# Mutations at the interface of an antibody Fv and a bacterial protein

A glutamine on one helix of the target, a bacterial nucleotidyltransferase substrate binding protein, meets both chains of the starting antibody Fv. Around it lie a short loop, exposed nonpolar side chains and several acidic residues. All structures and binding effects described here are computed rather than measured.

Target sequence: MEYDLYRSAVIKEFEIILEQSGKLLKKILLPYFHSKKAVDRLVFKDIFRYAGQHGLLNIEEVERWLNYRDNRNITAHDYGFDLAEHTIPLIPLFIEDVNKLIMVINNESQG

Starting Fv: VH: EVKLHQSGAELVNPGASVKISCKAPGYNIKYHGMEWVKQRPGHGLEWIGEIWPYYGSTNYNEKFKDKATFTADTSSNTAYMQLSSLTSDDSAVYYCAKAALEYWGQGTTVTVSS VL: DIELTQSPSSMYASLGERVTITCKASQDIDGMLNWFQQKPGKSPKTLIYHTSMLQDGVPSRFSGSGSGQDYSLIISSLEFEDMGIYYCLQSSKYPKTFGGGTKLELK

A model of the two together, with the target as the first chain:
Amino acid sequence: MEYDLYRSAVIKEFEIILEQSGKLLKKILLPYFHSKKAVDRLVFKDIFRYAGQHGLLNIEEVERWLNYRDNRNITAHDYGFDLAEHTIPLIPLFIEDVNKLIMVINNESQG
Amino acid sequence: EVKLHQSGAELVNPGASVKISCKAPGYNIKYHGMEWVKQRPGHGLEWIGEIWPYYGSTNYNEKFKDKATFTADTSSNTAYMQLSSLTSDDSAVYYCAKAALEYWGQGTTVTVSS
Amino acid sequence: DIELTQSPSSMYASLGERVTITCKASQDIDGMLNWFQQKPGKSPKTLIYHTSMLQDGVPSRFSGSGSGQDYSLIISSLEFEDMGIYYCLQSSKYPKTFGGGTKLELK
């Protein structure tokens, strides 16, 4: 019971942080597009691909962020224990990737 | 404007090493990667690899893993590539470029005497 | 490694002509393809990134298209300063790889 509650809370936080990461990157990418509407229409994977093309993320980071999205979609549709078990082992690496992304975003905002 | 400034031409003996510098005024190399490319007549452009100073990571093309070593000095905003055990096949123009090959340096010609 | 095959390897074209250069990848690269121009004695210059996005300062007569394995660079009306060698690059998988180049010369 208590372990299941903590696991569910961790999955929920993963999903929230993942979505917020995409939103923050969209703001950084806005100057490269002719309109806000064009940026707003970018799907999650394209946000991270464009970040890679502007030298904000390397190839492995882009692939990890795309994989986080794919794993989130599985978890959101099926809250079974087997699918959630794929997400929890990723959390330590995901936290590292989020911290790196925040540092990159802060550098772009100041410069 | 992003401009990358590479060190000057090198004439070296076989078996020696050379260290090419790439200064990147205009952006902070700590938070963006630096890429290295080789150009030899008849062989086109070859990607050597990249360094990402914030992450402390490097990615080498397998062809060059025993030839090239990347370092960066974030305090001077300068990336370096060292080429070791030079042979005539290492005679080429070497470029640095901001990650995703967005902006290129002017090139450094390395000539290994025969 | 992902192989990029550029076509043609060289060509002659007249001023004002529409020029098309192709780049075929050995596998799907998800639009992670860039185009570069290199003039004699100069370093490469980025023209297009991510298939179709024009790099800042590049004239609008340059465009790119494609998906999957098949990509094209188009110059809508050739100008004298467009002479040089054009390269494609994929950045979908390590190692990053270049096409063999296309030399563009005036007739």

Numbering is sequential along each chain and follows no antibody scheme. Each candidate is compared with the parent sequence, the best design up to that point.

## Arginine in place of light-chain Tyr94

Arginine in place of light-chain Tyr94 brings a large predicted loss in complex formation. The CDR-L3 tyrosine lies against target Ile59 and Glu60 and hydrogen-bonds to the Ile59 backbone. The candidate has no reliable pose, but a flexible cation plausibly fits this spot less well than the ring, despite the nearby glutamate.

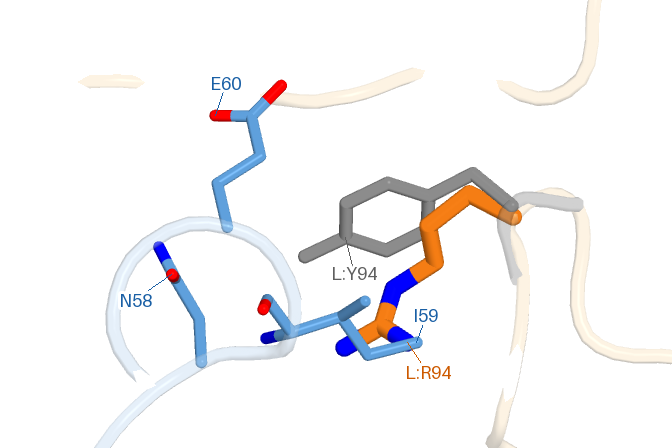
Arginine (orange) in place of light-chain Tyr94 (gray) is laid onto the parent pose beside target Asn58, Ile59 and Glu60 (blue). These views use one predicted model apiece and draw its polar contacts as dashes; the description keeps to bonds found in a majority of the models.

## Valine in place of heavy-chain His32, lysine in place of light-chain Met53

Following these mutations, the complex shows impaired predicted binding. In the parent sequence, heavy-chain His32 in CDR-H1 hydrogen-bonds to target Glu108, and light-chain Met53 in CDR-L2 rests on target Phe33 and Tyr50. Valine cannot make that bond, and lysine brings charge to an aromatic patch. Either could be responsible, and the candidate's placement is uncertain.

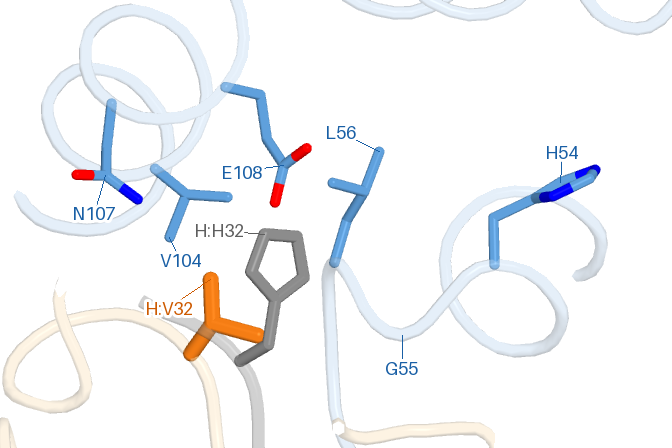
Valine in place of heavy-chain His32 appears with target Gly55, Val104, Asn107 and Glu108.

## Isoleucine in place of heavy-chain Asn59

The candidate carrying isoleucine in place of heavy-chain Asn59 outperforms the parent sequence in predicted binding. The CDR-H2 asparagine only grazes target Asn58 and Glu60, and isoleucine only grazes Asn58, so local contacts do not explain the gain. Elsewhere, heavy-chain Ala99 gains a backbone hydrogen bond with target Gly55, while light-chain Lys93 loses its salt bridge to target Glu63. The mutation is carried forward.

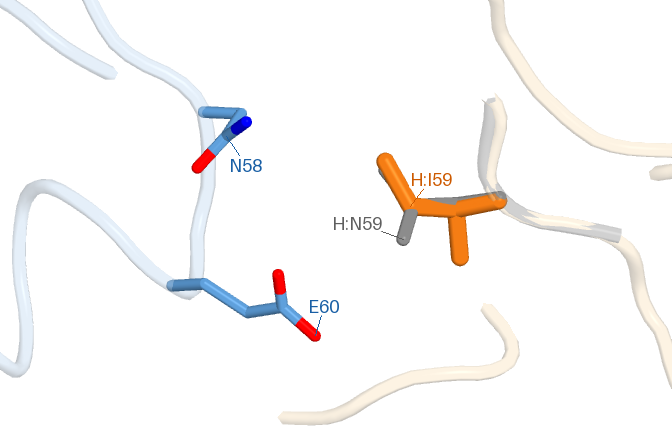
Isoleucine in place of heavy-chain Asn59 appears with target Asn58 and Glu60.

## Histidine in place of light-chain Tyr49, phenylalanine in place of light-chain Tyr94

With this pair, predicted binding goes down. At framework position 49, histidine still touches target His54 but loses the hydrogen bond to it and the contact with target Tyr50. Phenylalanine stays on target Ile59 but lacks the hydroxyl to bond with its backbone. Heavy-chain contacts also shift, and neither mutation can be singled out.

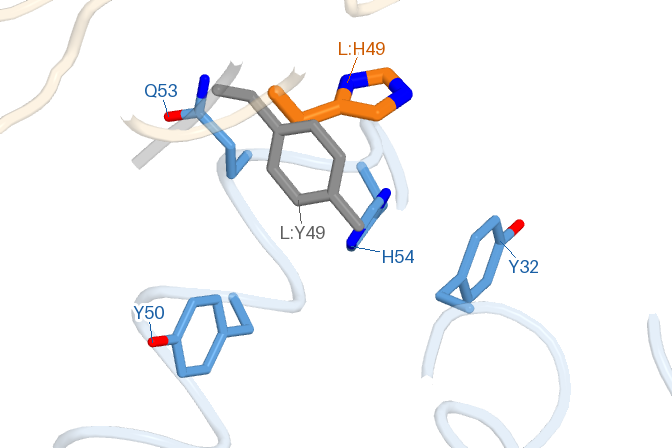
Histidine in place of light-chain Tyr49 appears with target Tyr32, Tyr50, Gln53 and His54.

## Serine in place of heavy-chain Tyr31, valine in place of light-chain Met53

Relative to the parent sequence, these mutations weaken the modelled association. The CDR-H1 tyrosine covers target Met103 and Asn107, whereas serine meets only Val104. The light-chain valine keeps no consistent contact where methionine reaches target Phe33 and Tyr50. Both shorter side chains probably bury less nonpolar surface.

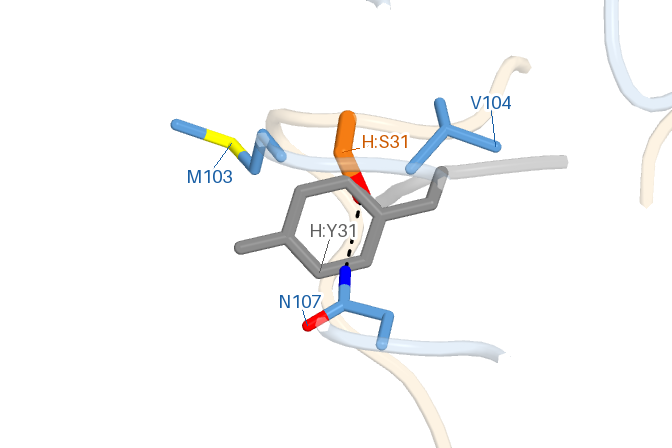
Serine in place of heavy-chain Tyr31 appears with target Met103, Val104 and Asn107.

## Leucine in place of heavy-chain Trp52, histidine in place of light-chain Tyr94

The predicted consequence of this pair is a large loss in complex formation. The CDR-H2 tryptophan spans the target loop from Gly55 to Asn58, and the tyrosine holds the adjoining Ile59. Shrinking both may leave this stretch poorly supported, although the candidate yields no dependable pose to confirm it.

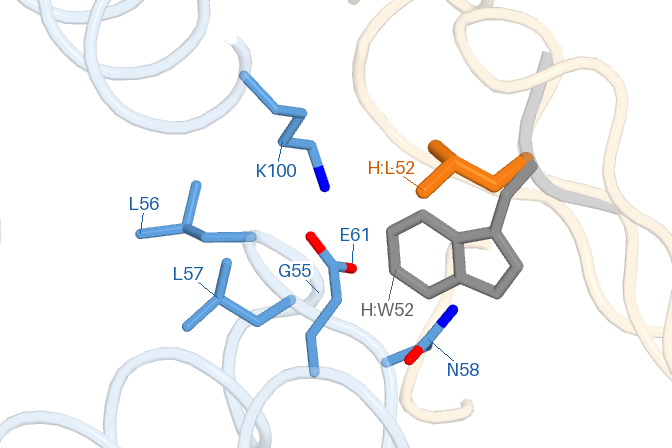
Leucine in place of heavy-chain Trp52 is laid onto the parent pose near target Gly55, Leu56, Leu57 and Asn58.

## Leucine in place of heavy-chain Tyr31, tyrosine in place of heavy-chain Ile59

Following these mutations, the complex shows improved predicted binding. Leucine preserves the contacts with target Met103 and Asn107. The new tyrosine reaches farther than isoleucine, lying against target Asn58 and Glu60 and hydrogen-bonding to both. This may outweigh losses elsewhere, including the bond from heavy-chain His32 to target Glu108, but the mutations are not tested separately. Both are carried forward.

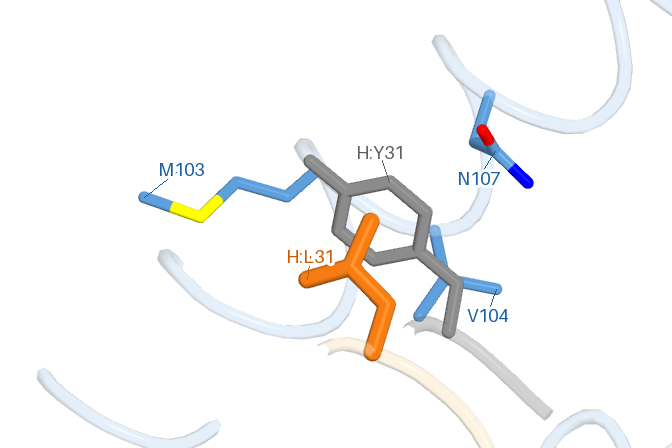
Leucine in place of heavy-chain Tyr31 appears with target Met103, Val104 and Asn107.

## Arginine in place of light-chain Lys93, aspartate in place of light-chain Tyr94

This candidate roughly matches the parent sequence in predicted binding, but in a different pose. The original residues sit by target Ile59. Aspartate instead forms a salt bridge with target Lys45, and arginine bonds to the backbone of target Asn73. Nearby like charges, target Asp70 and Arg72 respectively, may offset these gains. The parent sequence is retained.

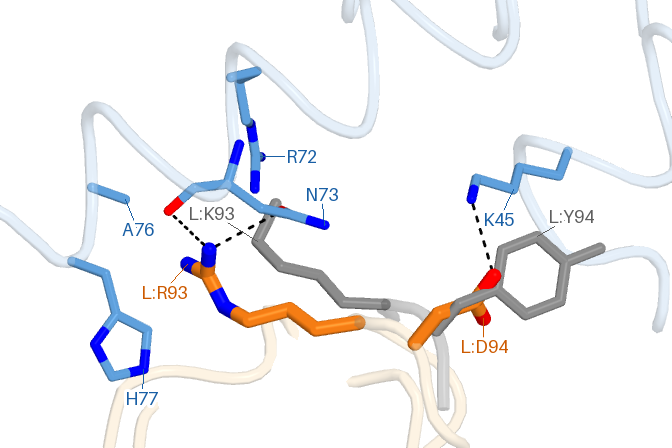
Arginine and aspartate in place of light-chain Lys93 and Tyr94 appear near target Lys45, Arg72 and Asn73, with the parent laid onto the new pose.

## Aspartate in place of heavy-chain Asn28, valine in place of heavy-chain Ala100

With these mutations, predicted binding falls sharply, and no trustworthy pose emerges. The CDR-H1 asparagine only brushes target Asn107, while the CDR-H3 alanine fits against target Gln53 and His54. Branched valine may crowd that fit, and aspartate may be unwelcome near the target's acidic residues.

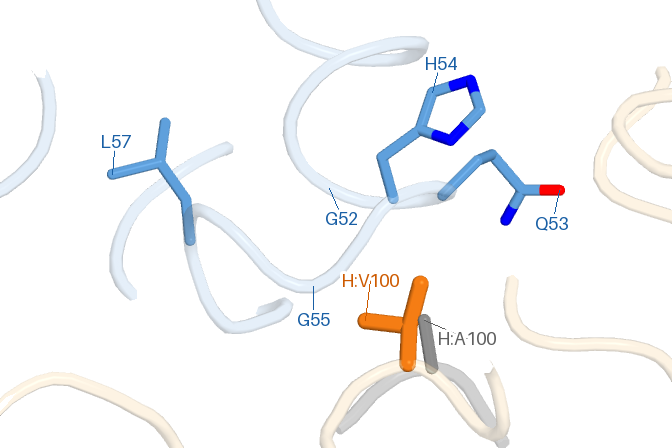
Valine in place of heavy-chain Ala100 is laid onto the parent pose beside target Gln53, His54 and Gly55.

## Arginine in place of heavy-chain His32, phenylalanine in place of light-chain His50

Relative to the parent sequence, this pair strengthens the modelled association. The heavy-chain histidine contacts target Leu56, Val104 and Asn107. Arginine instead forms a salt bridge with target Glu108 and hydrogen-bonds to the backbone of target His54 and Gly55. In CDR-L2, phenylalanine keeps contact with target Tyr50 and Gln53 and adds Arg49, though a backbone hydrogen bond to Gln53 disappears. Charge pairing and ring packing may each contribute, and both mutations are carried forward.

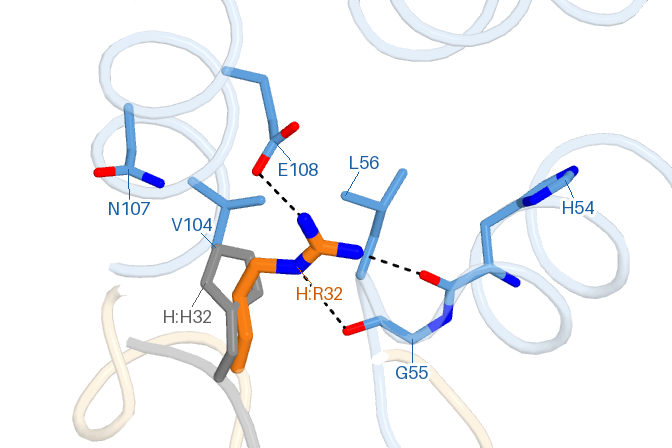
Arginine in place of heavy-chain His32 appears with target His54, Gly55, Asn107 and Glu108.

## Tryptophan in place of light-chain Asn34, glycine in place of light-chain Ser92

These mutations make essentially no difference to predicted complex formation. Tryptophan in CDR-L1 turns a marginal contact with target Gln53 into a fuller one, while glycine, like serine, skims target Ile59 and Glu63. Light-chain Tyr49 loses its hydrogen bond to target His54, possibly cancelling the added packing. Neither mutation is kept.

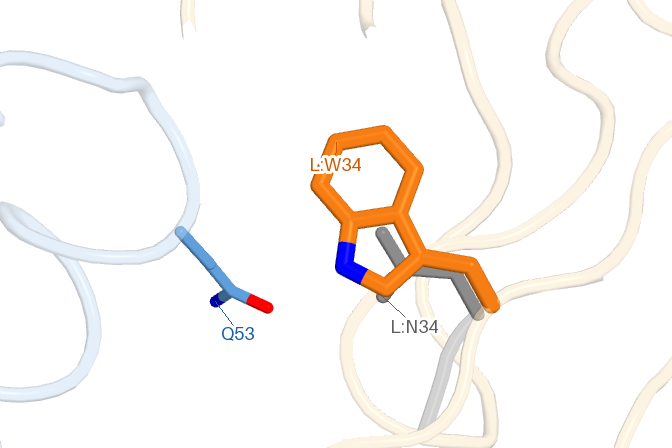
Tryptophan in place of light-chain Asn34 appears with target Gln53.

## Aspartate in place of heavy-chain Asn28

Following this mutation alone, the complex shows impaired predicted binding. Both side chains scarcely reach target Asn107, but heavy-chain Arg32 shifts its packing from target Glu108 to Gly55. The added negative charge may disturb that region. The larger loss with valine at heavy-chain position 100 suggests that valine has its own cost, although the parent sequences differ.

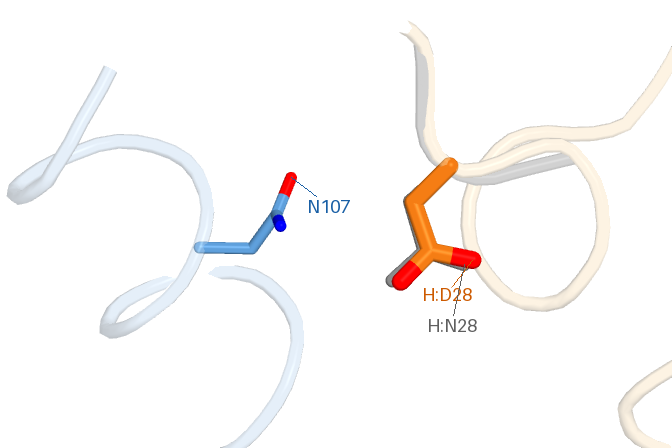
Aspartate in place of heavy-chain Asn28 appears with target Asn107.

## Glutamate in place of heavy-chain Leu31

The candidate carrying this glutamate falls far short of the parent sequence in predicted binding. Leucine covers target Met103, Val104 and Asn107, and its backbone hydrogen-bonds to target Lys100. Glutamate retains only Asn107 and sits close to target Glu108. Lost hydrophobic contact and charge repulsion are the likely causes.

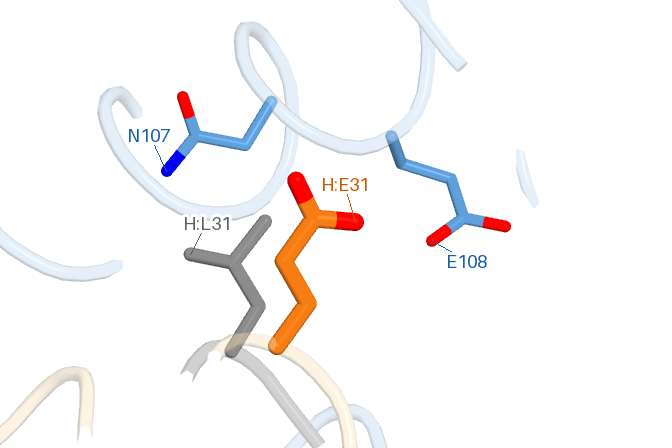
Glutamate in place of heavy-chain Leu31 appears near target Asn107 and Glu108, with the parent laid onto the new pose.

## Leucine in place of heavy-chain Tyr55

With leucine at this CDR-H2 position, predicted binding stays about level. Leucine keeps tyrosine's contacts with target Glu61 and Lys100 but gives up Glu96 and the hydrogen bond to Asp97. New bonds from heavy-chain Asn28 to target Asn107 and from heavy-chain Tyr59 to target Asn58 may compensate. The parent sequence keeps its tyrosine.

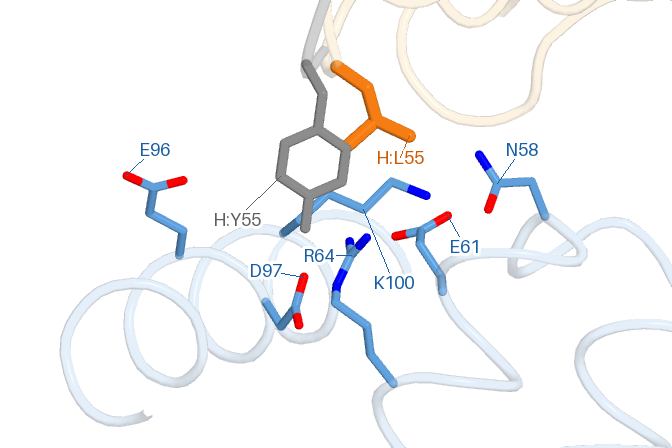
Leucine in place of heavy-chain Tyr55 appears with target Glu61, Glu96, Asp97 and Lys100.

## Arginine in place of heavy-chain Trp52, asparagine in place of heavy-chain Tyr59

Relative to the parent sequence, these mutations weaken the modelled association. Arginine gains a salt bridge to target Glu61 and a bond to the Leu56 backbone but loses tryptophan's contact with Leu57. Asparagine gives up tyrosine's hydrogen bond and packing with target Glu60, and heavy-chain Tyr54 disengages from target Glu96. The new polar contacts apparently do not repay these losses.

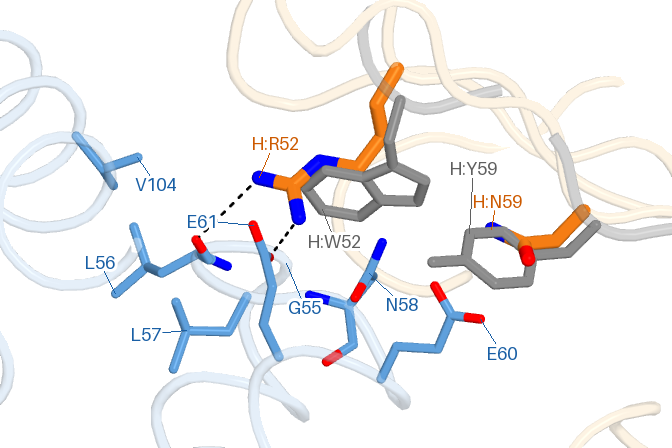
Arginine and asparagine in place of heavy-chain Trp52 and Tyr59 appear with target Leu56, Leu57, Asn58, Glu60 and Glu61.

## The final design and what the predictions favor

The best design carries heavy-chain Leu31, Arg32 and Tyr59 with light-chain Phe50. Its interface is modelled with confidence, and its predicted binding is far better than that of the starting Fv.

Final Fv: VH: EVKLHQSGAELVNPGASVKISCKAPGYNIKLRGMEWVKQRPGHGLEWIGEIWPYYGSTYYNEKFKDKATFTADTSSNTAYMQLSSLTSDDSAVYYCAKAALEYWGQGTTVTVSS VL: DIELTQSPSSMYASLGERVTITCKASQDIDGMLNWFQQKPGKSPKTLIYFTSMLQDGVPSRFSGSGSGQDYSLIISSLEFEDMGIYYCLQSSKYPKTFGGGTKLELK

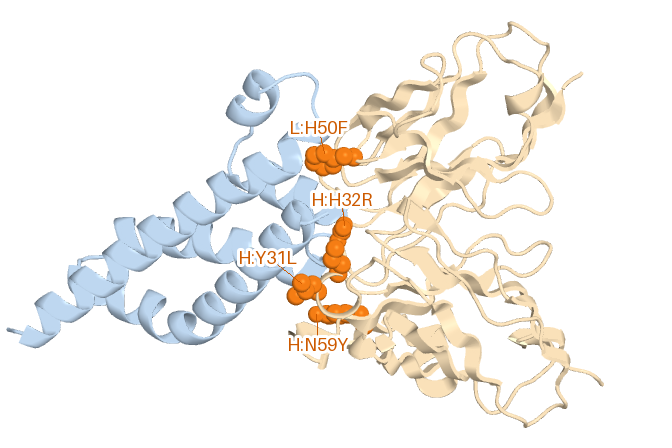
The final complex shows the target in pale blue and the Fv in pale orange, with mutated side chains as orange spheres.

In the heavy chain, the predictions favor a sizeable hydrophobic residue at 31 against target Met103, and arginine at 32 between target Glu108 and the backbone around Gly55. They also favor tryptophan at 52 over the target loop, tyrosine at 59 reaching target Glu60, and a small residue at 100 beside target Gln53. Position 55 accepts tyrosine or leucine.

In the light chain, they favor Tyr49, Phe50 and Met53 over the target surface formed by Phe33, Arg49, Tyr50, Gln53 and His54. In this pose, light-chain position 94 is best served by a tyrosine bonded to the backbone of target Ile59. Many of these preferences rest on paired mutations and remain inferences.

The predictions most directly disfavor acidic residues at heavy-chain 28 and 31 and arginine at light-chain 94. More tentatively, they argue against giving up broad nonpolar contact, even in exchange for a salt bridge.